How does a small protein hold on to a surface rich in positive charge? The site here, on a pentapeptide repeat family protein from Cyanobacteriota, is made of loops bearing arginines, a lysine and a histidine among polar and small nonpolar residues. An arginine offers a partner both a charged tip and a long stem, while burying that tip without compensation costs energy.

The target sequence: MNTKEILSRYAAGQRDFRNMNMMAVNFRSMNLVGINLSGANLSKANLTKTNLSHANLTGAILTGATLTEANLTRTNLTDANLSGTNLNEANLRQTYLKGAILPDGIDRTMLSNRPKVPQV

The starting binder, a nanobody (VHH): QVQLQESGGGLVQAGGSLRLSCAASGRVFNIIEMGWYRQAPGKERELVATILSDGSTLYADSVRGRFTIARDNAKNTVYLQMNSLNPEDTAVYYCNALLEDRVTEEDYDYWGQGTQVTVSS

Residues are numbered sequentially along each chain, without an antibody numbering scheme. All structures and outcomes here are computed predictions, untested by experiment.

At the start, the nanobody's Glu33 in CDR1 and Asp109 in CDR3 form salt bridges with target Arg74, and Glu33 also hydrogen-bonds to target His54. CDR2 lies along target Asn31, Val33, Gly34 and His54, while CDR3 reaches target Arg93. Each variant carries one replacement in the nanobody and is compared with the baseline, the best design so far, initially the starting binder.

What happens when proline enters CDR3, in E100P?

Prediction: The variant ranks worse. Glu100 lies against target Arg93 and forms a salt bridge with it, whereas the proline variant cannot be placed reliably on the target. Proline removes the charge and restricts the backbone, and either could matter.

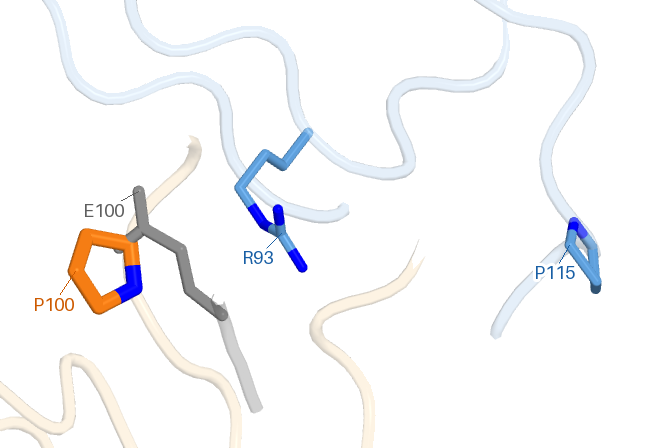
E100P near target Arg93 and Pro115, with the old side chain gray, the new one orange and target residues blue. These views use one predicted model apiece and draw its polar contacts as dashes; the text goes by what most predictions agree on, which may be fewer bonds.

How does T50N, a swap between polar residues in CDR2, fare?

Prediction: Binding is expected to diminish. Thr50 rests against target His54; with asparagine, the binding arrangement becomes uncertain. Threonine's branched shape and methyl group may suit the histidine ring better than an amide does.

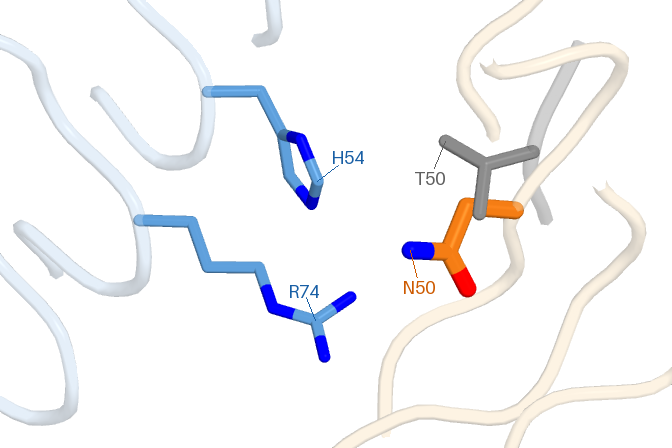
T50N with target His54 and Arg74.

What does an aromatic ring do in CDR2, with L58F?

Prediction: It is predicted to destabilize the complex. Leu58 touches target Val33, Gly34 and His54, but no dependable fit emerges for phenylalanine. Both residues are hydrophobic, so the ring's bulk or rigidity is the likelier problem.

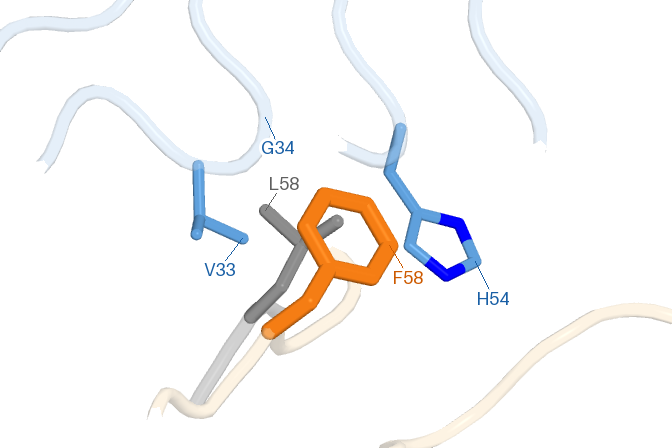
L58F beside target Val33, Gly34 and His54.

Can an amide stand in for an acid in CDR3, as in E100Q?

Prediction: Predicted binding is reduced. Glutamine keeps nearly the shape of Glu100 but cannot make its salt bridge to target Arg93, and the complex is left poorly defined. Together with the proline result, this suggests that the charge itself matters.

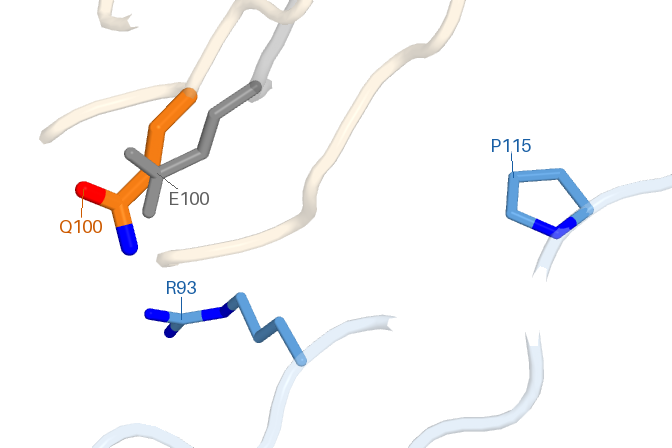
E100Q with target Arg93 and Pro115.

What about a longer amide in CDR2, T50Q?

Prediction: This replacement is predicted to be harmful. Thr50's contact with target His54 gives way to an uncertain placement of the nanobody. Amides of both lengths rank below threonine, consistent with a snug spot that favors a compact, partly nonpolar residue.

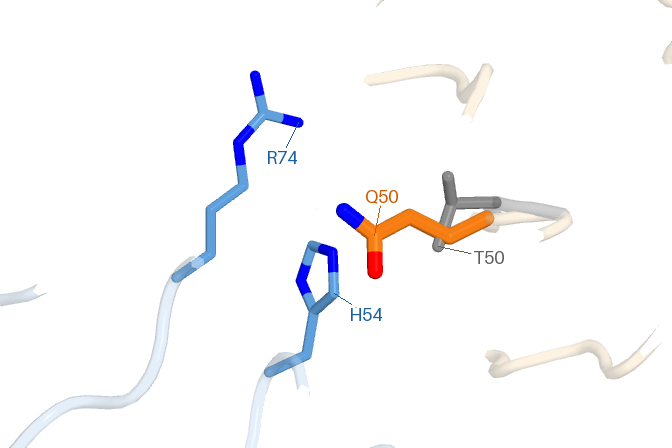
T50Q, laid onto the baseline's pose, with target His54 and Arg74.

How does the complex respond to D107K, a charge reversal in CDR3?

Prediction: The change is predicted to diminish binding. Asp107 sits against target Arg93, and with lysine there is no reliable arrangement to inspect. A positive charge beside an arginine plausibly brings repulsion, and the longer chain may also fit poorly.

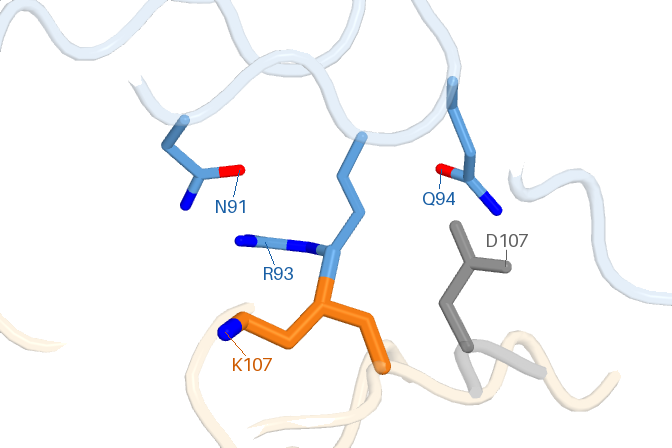
D107K among target Asn91, Arg93 and Gln94.

Does it matter which group offers a hydrogen bond in CDR2, as in S56N?

Prediction: The asparagine variant ranks worse. Ser56 hydrogen-bonds to target Asn31, while the variant's position on the target is unresolved. Asparagine can hydrogen-bond too, but its larger amide may miss the distance and angle that the short hydroxyl provides.

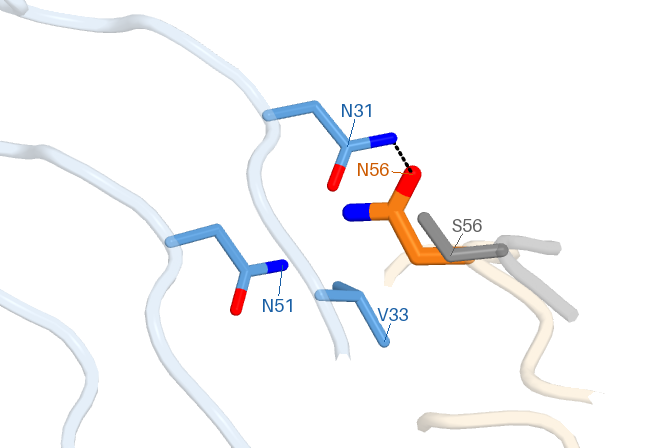
S56N near target Asn31, Val33 and Asn51.

What follows from I32H, a polar ring in CDR1?

Prediction: Predicted binding is essentially unchanged. Histidine leans on target Arg93 just as Ile32 does. Nearby, the nanobody's Leu98 gains contact with that arginine while Glu100 loses its close packing there. The position seems to tolerate either side chain, and the baseline keeps isoleucine.

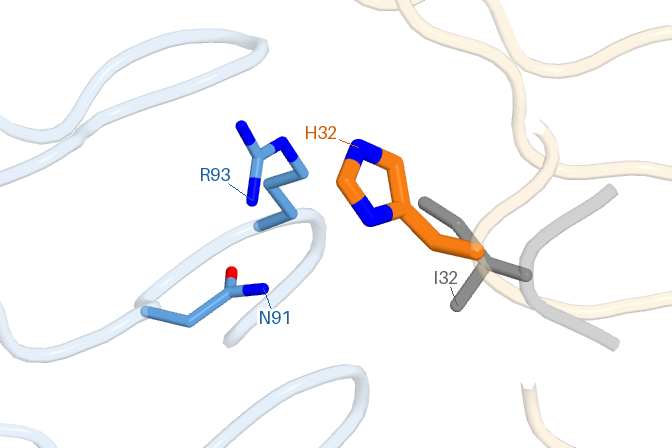
I32H with target Asn91 and Arg93.

How does tyrosine do in CDR3, with L98Y?

Prediction: The complex is predicted to be destabilized. Leu98 lies against target Arg74, and the tyrosine variant finds no convincing placement. Aromatic rings often pair well with arginine, so the contacts offer no clear explanation.

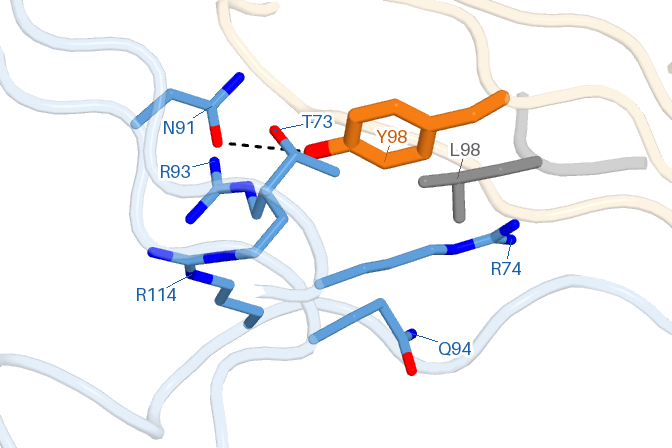
L98Y amid target Thr73, Arg74, Arg93 and Gln94.

What if a CDR3 acid becomes hydrophobic, in D107L?

Prediction: It ranks worse than the baseline. Asp107's contact with target Arg93 has no trustworthy counterpart with leucine. Since a neutral residue fares poorly as lysine does, repulsion alone seems insufficient as an explanation; the short, acidic side chain probably contributes something itself.

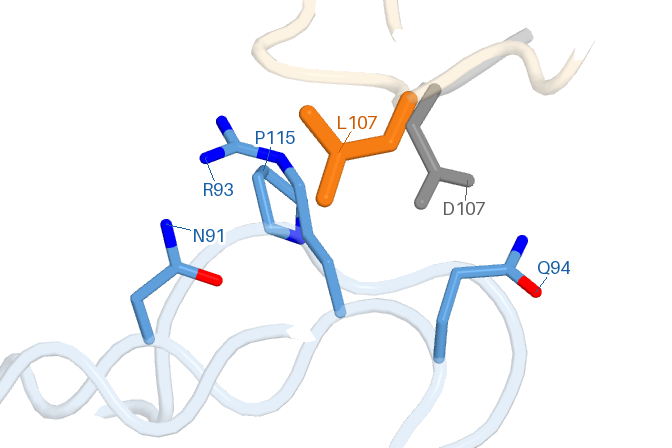
D107L, laid onto the baseline's pose, with target Arg93, Gln94 and Pro115.

What is the effect of N96Y, at the base of CDR3?

Prediction: Tyrosine is predicted to be harmful here. Asn96 hydrogen-bonds to target Arg74, and without it the docking is uncertain. Several nanobody side chains already surround this arginine, so a large ring may both crowd them and remove the bond.

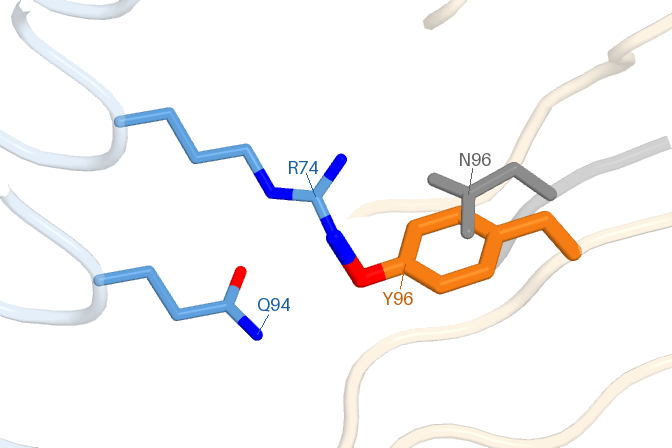
N96Y beside target Arg74 and Gln94.

How does D54M, a nonpolar replacement in CDR2, turn out?

Prediction: Predicted binding is reduced. The nanobody's Asp54 only grazes target Asn51, yet the methionine variant has no well-defined position on the target. So light a contact does not explain the result; aspartate may help shape the loop.

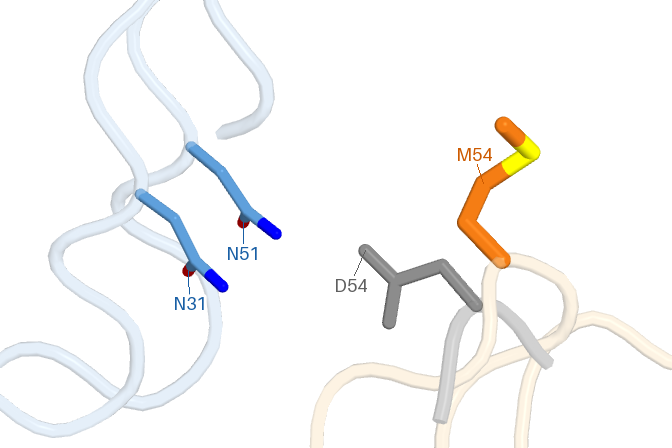
D54M near target Asn31 and Asn51.

And what of adding an acid to CDR2, with L52D?

Prediction: This is predicted to destabilize the complex. Leu52 brushes target Val33, Asn51, Ser53 and Asn71, while aspartate leaves the arrangement in doubt. None of these neighbors is positively charged, so the acid may give up water without finding a partner.

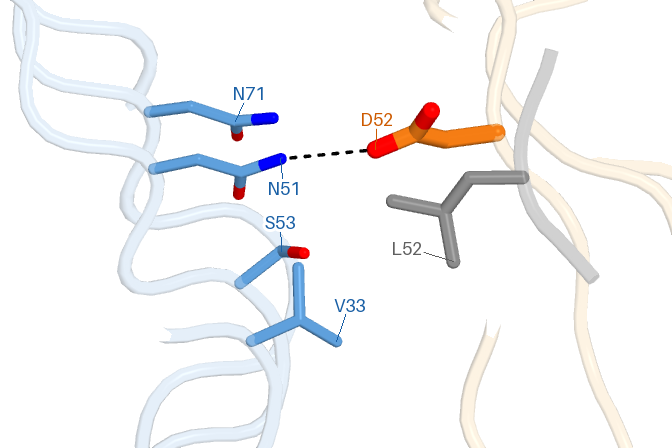
L52D with target Val33, Asn51, Ser53 and Asn71.

What does a shorter side chain do in CDR2, in L58V?

Prediction: It is predicted to boost binding greatly, and becomes the baseline. Valine touches the same target residues as leucine, Val33, Gly34 and His54, so no new partner explains the gain. With phenylalanine ranking worse and valine far better, a reasonable inference is that space is tight and a smaller hydrophobic residue lets the surfaces settle together.

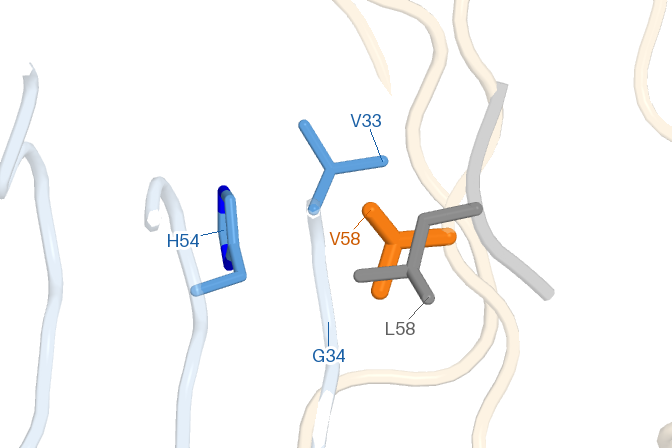
L58V beside target Val33, Gly34 and His54.

With Val58 in place, what comes of lengthening a CDR3 acid, D107E?

Prediction: The variant ranks far worse. Asp107 lies against target Arg93, but glutamate yields no dependable complex despite carrying the same charge. Lysine, leucine and glutamate all rank below aspartate, suggesting that short reach matters and that charge alone is not enough.

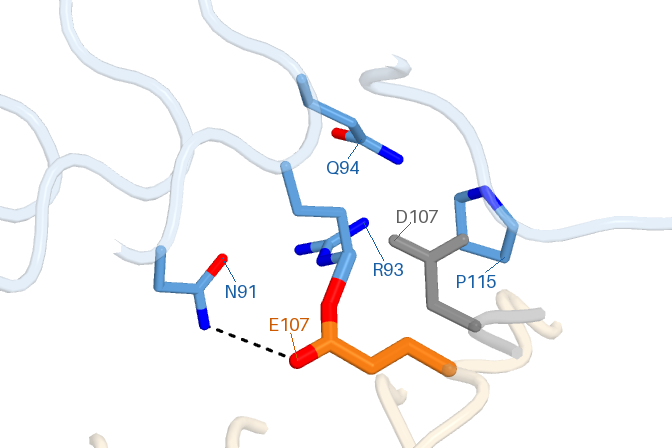
D107E with target Arg93, Gln94 and Pro115.

How is the charge reversal E100K received in CDR3?

Prediction: Predicted binding is sharply reduced. Glu100's salt bridge with target Arg93 disappears, and lysine makes no lasting contact with the target. The nanobody's Ile32 also loses touch with Arg93. Every replacement tried at position 100 removes the acid and ranks worse, which points to the value of that charge pair in these baselines.

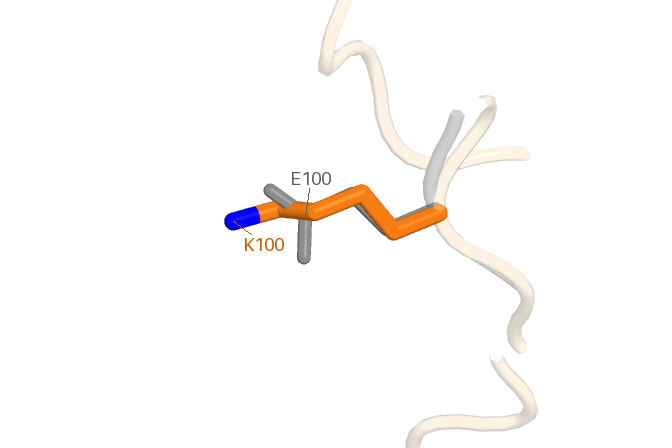
E100K, with the baseline binder laid onto the variant's pose and no target residue close enough to be drawn.

What happens with tryptophan in CDR3, L98W?

Prediction: The replacement is predicted to stabilize the complex, and it joins Val58 in the baseline. Where leucine touches target Arg74, tryptophan spans Thr73, Arg74, Arg93 and Gln94. Its broad indole ring plausibly suits the arginines' stems and flat charged groups.

The surroundings shift too. The nanobody's Asp107 gains a backbone-to-backbone hydrogen bond with target Lys116, Tyr108 meets target Pro118, and Asp109 meets target Pro115, while Ile32 and Asp107 lose their packing against Arg93. Aromatic character alone cannot be the reason, because tyrosine ranks worse here. The indole's shape may be decisive, or Val58, absent from the tyrosine variant, may make the difference.

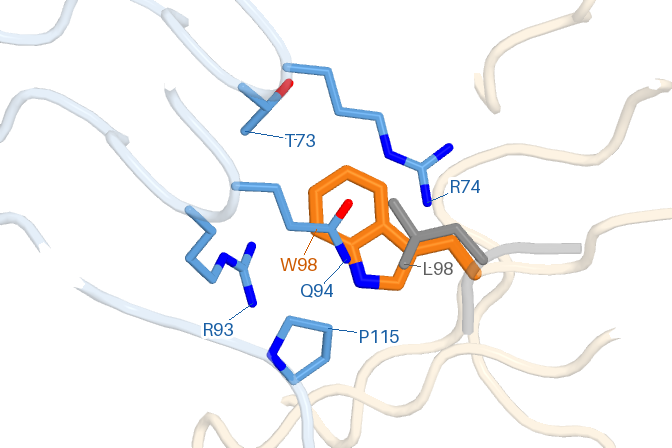
L98W amid target Thr73, Arg74, Arg93, Gln94 and Pro115.

What results from trading a CDR3 ring for an acid, in Y108D?

Prediction: It is predicted to be helpful, and is carried forward. Tyr108 rests on target Lys116 and Pro118, whereas aspartate has no persistent target contact. Instead, the nanobody's framework engages: Tyr37 meets target Val117 and Pro118, and Arg45 meets Pro118. Lost are Tyr37's hydrogen bond to target Arg74, Asp107's backbone-to-backbone bond with Lys116, and Asp109's contact with Pro115.

Removing the ring may let the target's C-terminal stretch settle against the framework, and the extra negative charge may suit this basic surface from a distance.

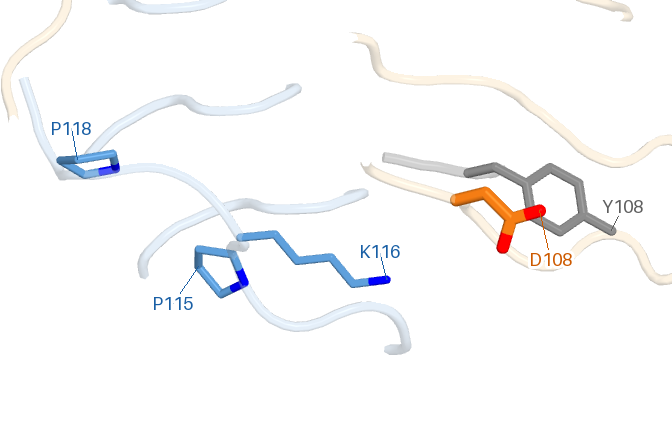
Y108D near target Pro115, Lys116 and Pro118.

The best design overall is L58V+L98W+Y108D, which ranks far better than the start and has a confidently predicted interface.

Its sequence: QVQLQESGGGLVQAGGSLRLSCAASGRVFNIIEMGWYRQAPGKERELVATILSDGSTVYADSVRGRFTIARDNAKNTVYLQMNSLNPEDTAVYYCNAWLEDRVTEEDDDYWGQGTQVTVSS

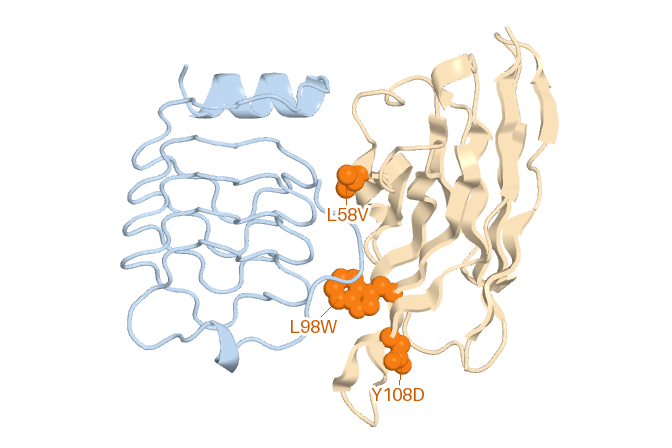
The whole final complex, with the target pale blue, the binder pale orange and the side chains that differ from the start as orange spheres.

So what does this target want from a binder? The predictions favor well-placed acids and a broad ring around its arginines. Target Arg74 takes salt bridges from the nanobody's Glu33 and Asp109, both left unvaried, and a hydrogen bond from Asn96. Target Arg93 pairs with Asp107 in the final complex, and Trp98 lies against both arginines. Glu100 is preferred to every replacement tried, although it is no longer among the final contacts.

Along target Asn31, Val33 and His54, the predictions favor compact CDR2 residues: threonine at 50, serine at 56 and valine at 58. Target Val117 and Pro118 are met by the framework's Tyr37, Arg45 and Trp111, with aspartate preferred to tyrosine at binder position 108.

The predictions argue against extra bulk at binder positions 50, 56, 58 and 96, against tyrosine at 98 on the starting design, and against losing the acid at 100 or 107, or even lengthening it at 107. They also discourage methionine at binder position 54 and an acid at 52: even on this positive surface, negative charge is favored only in particular places.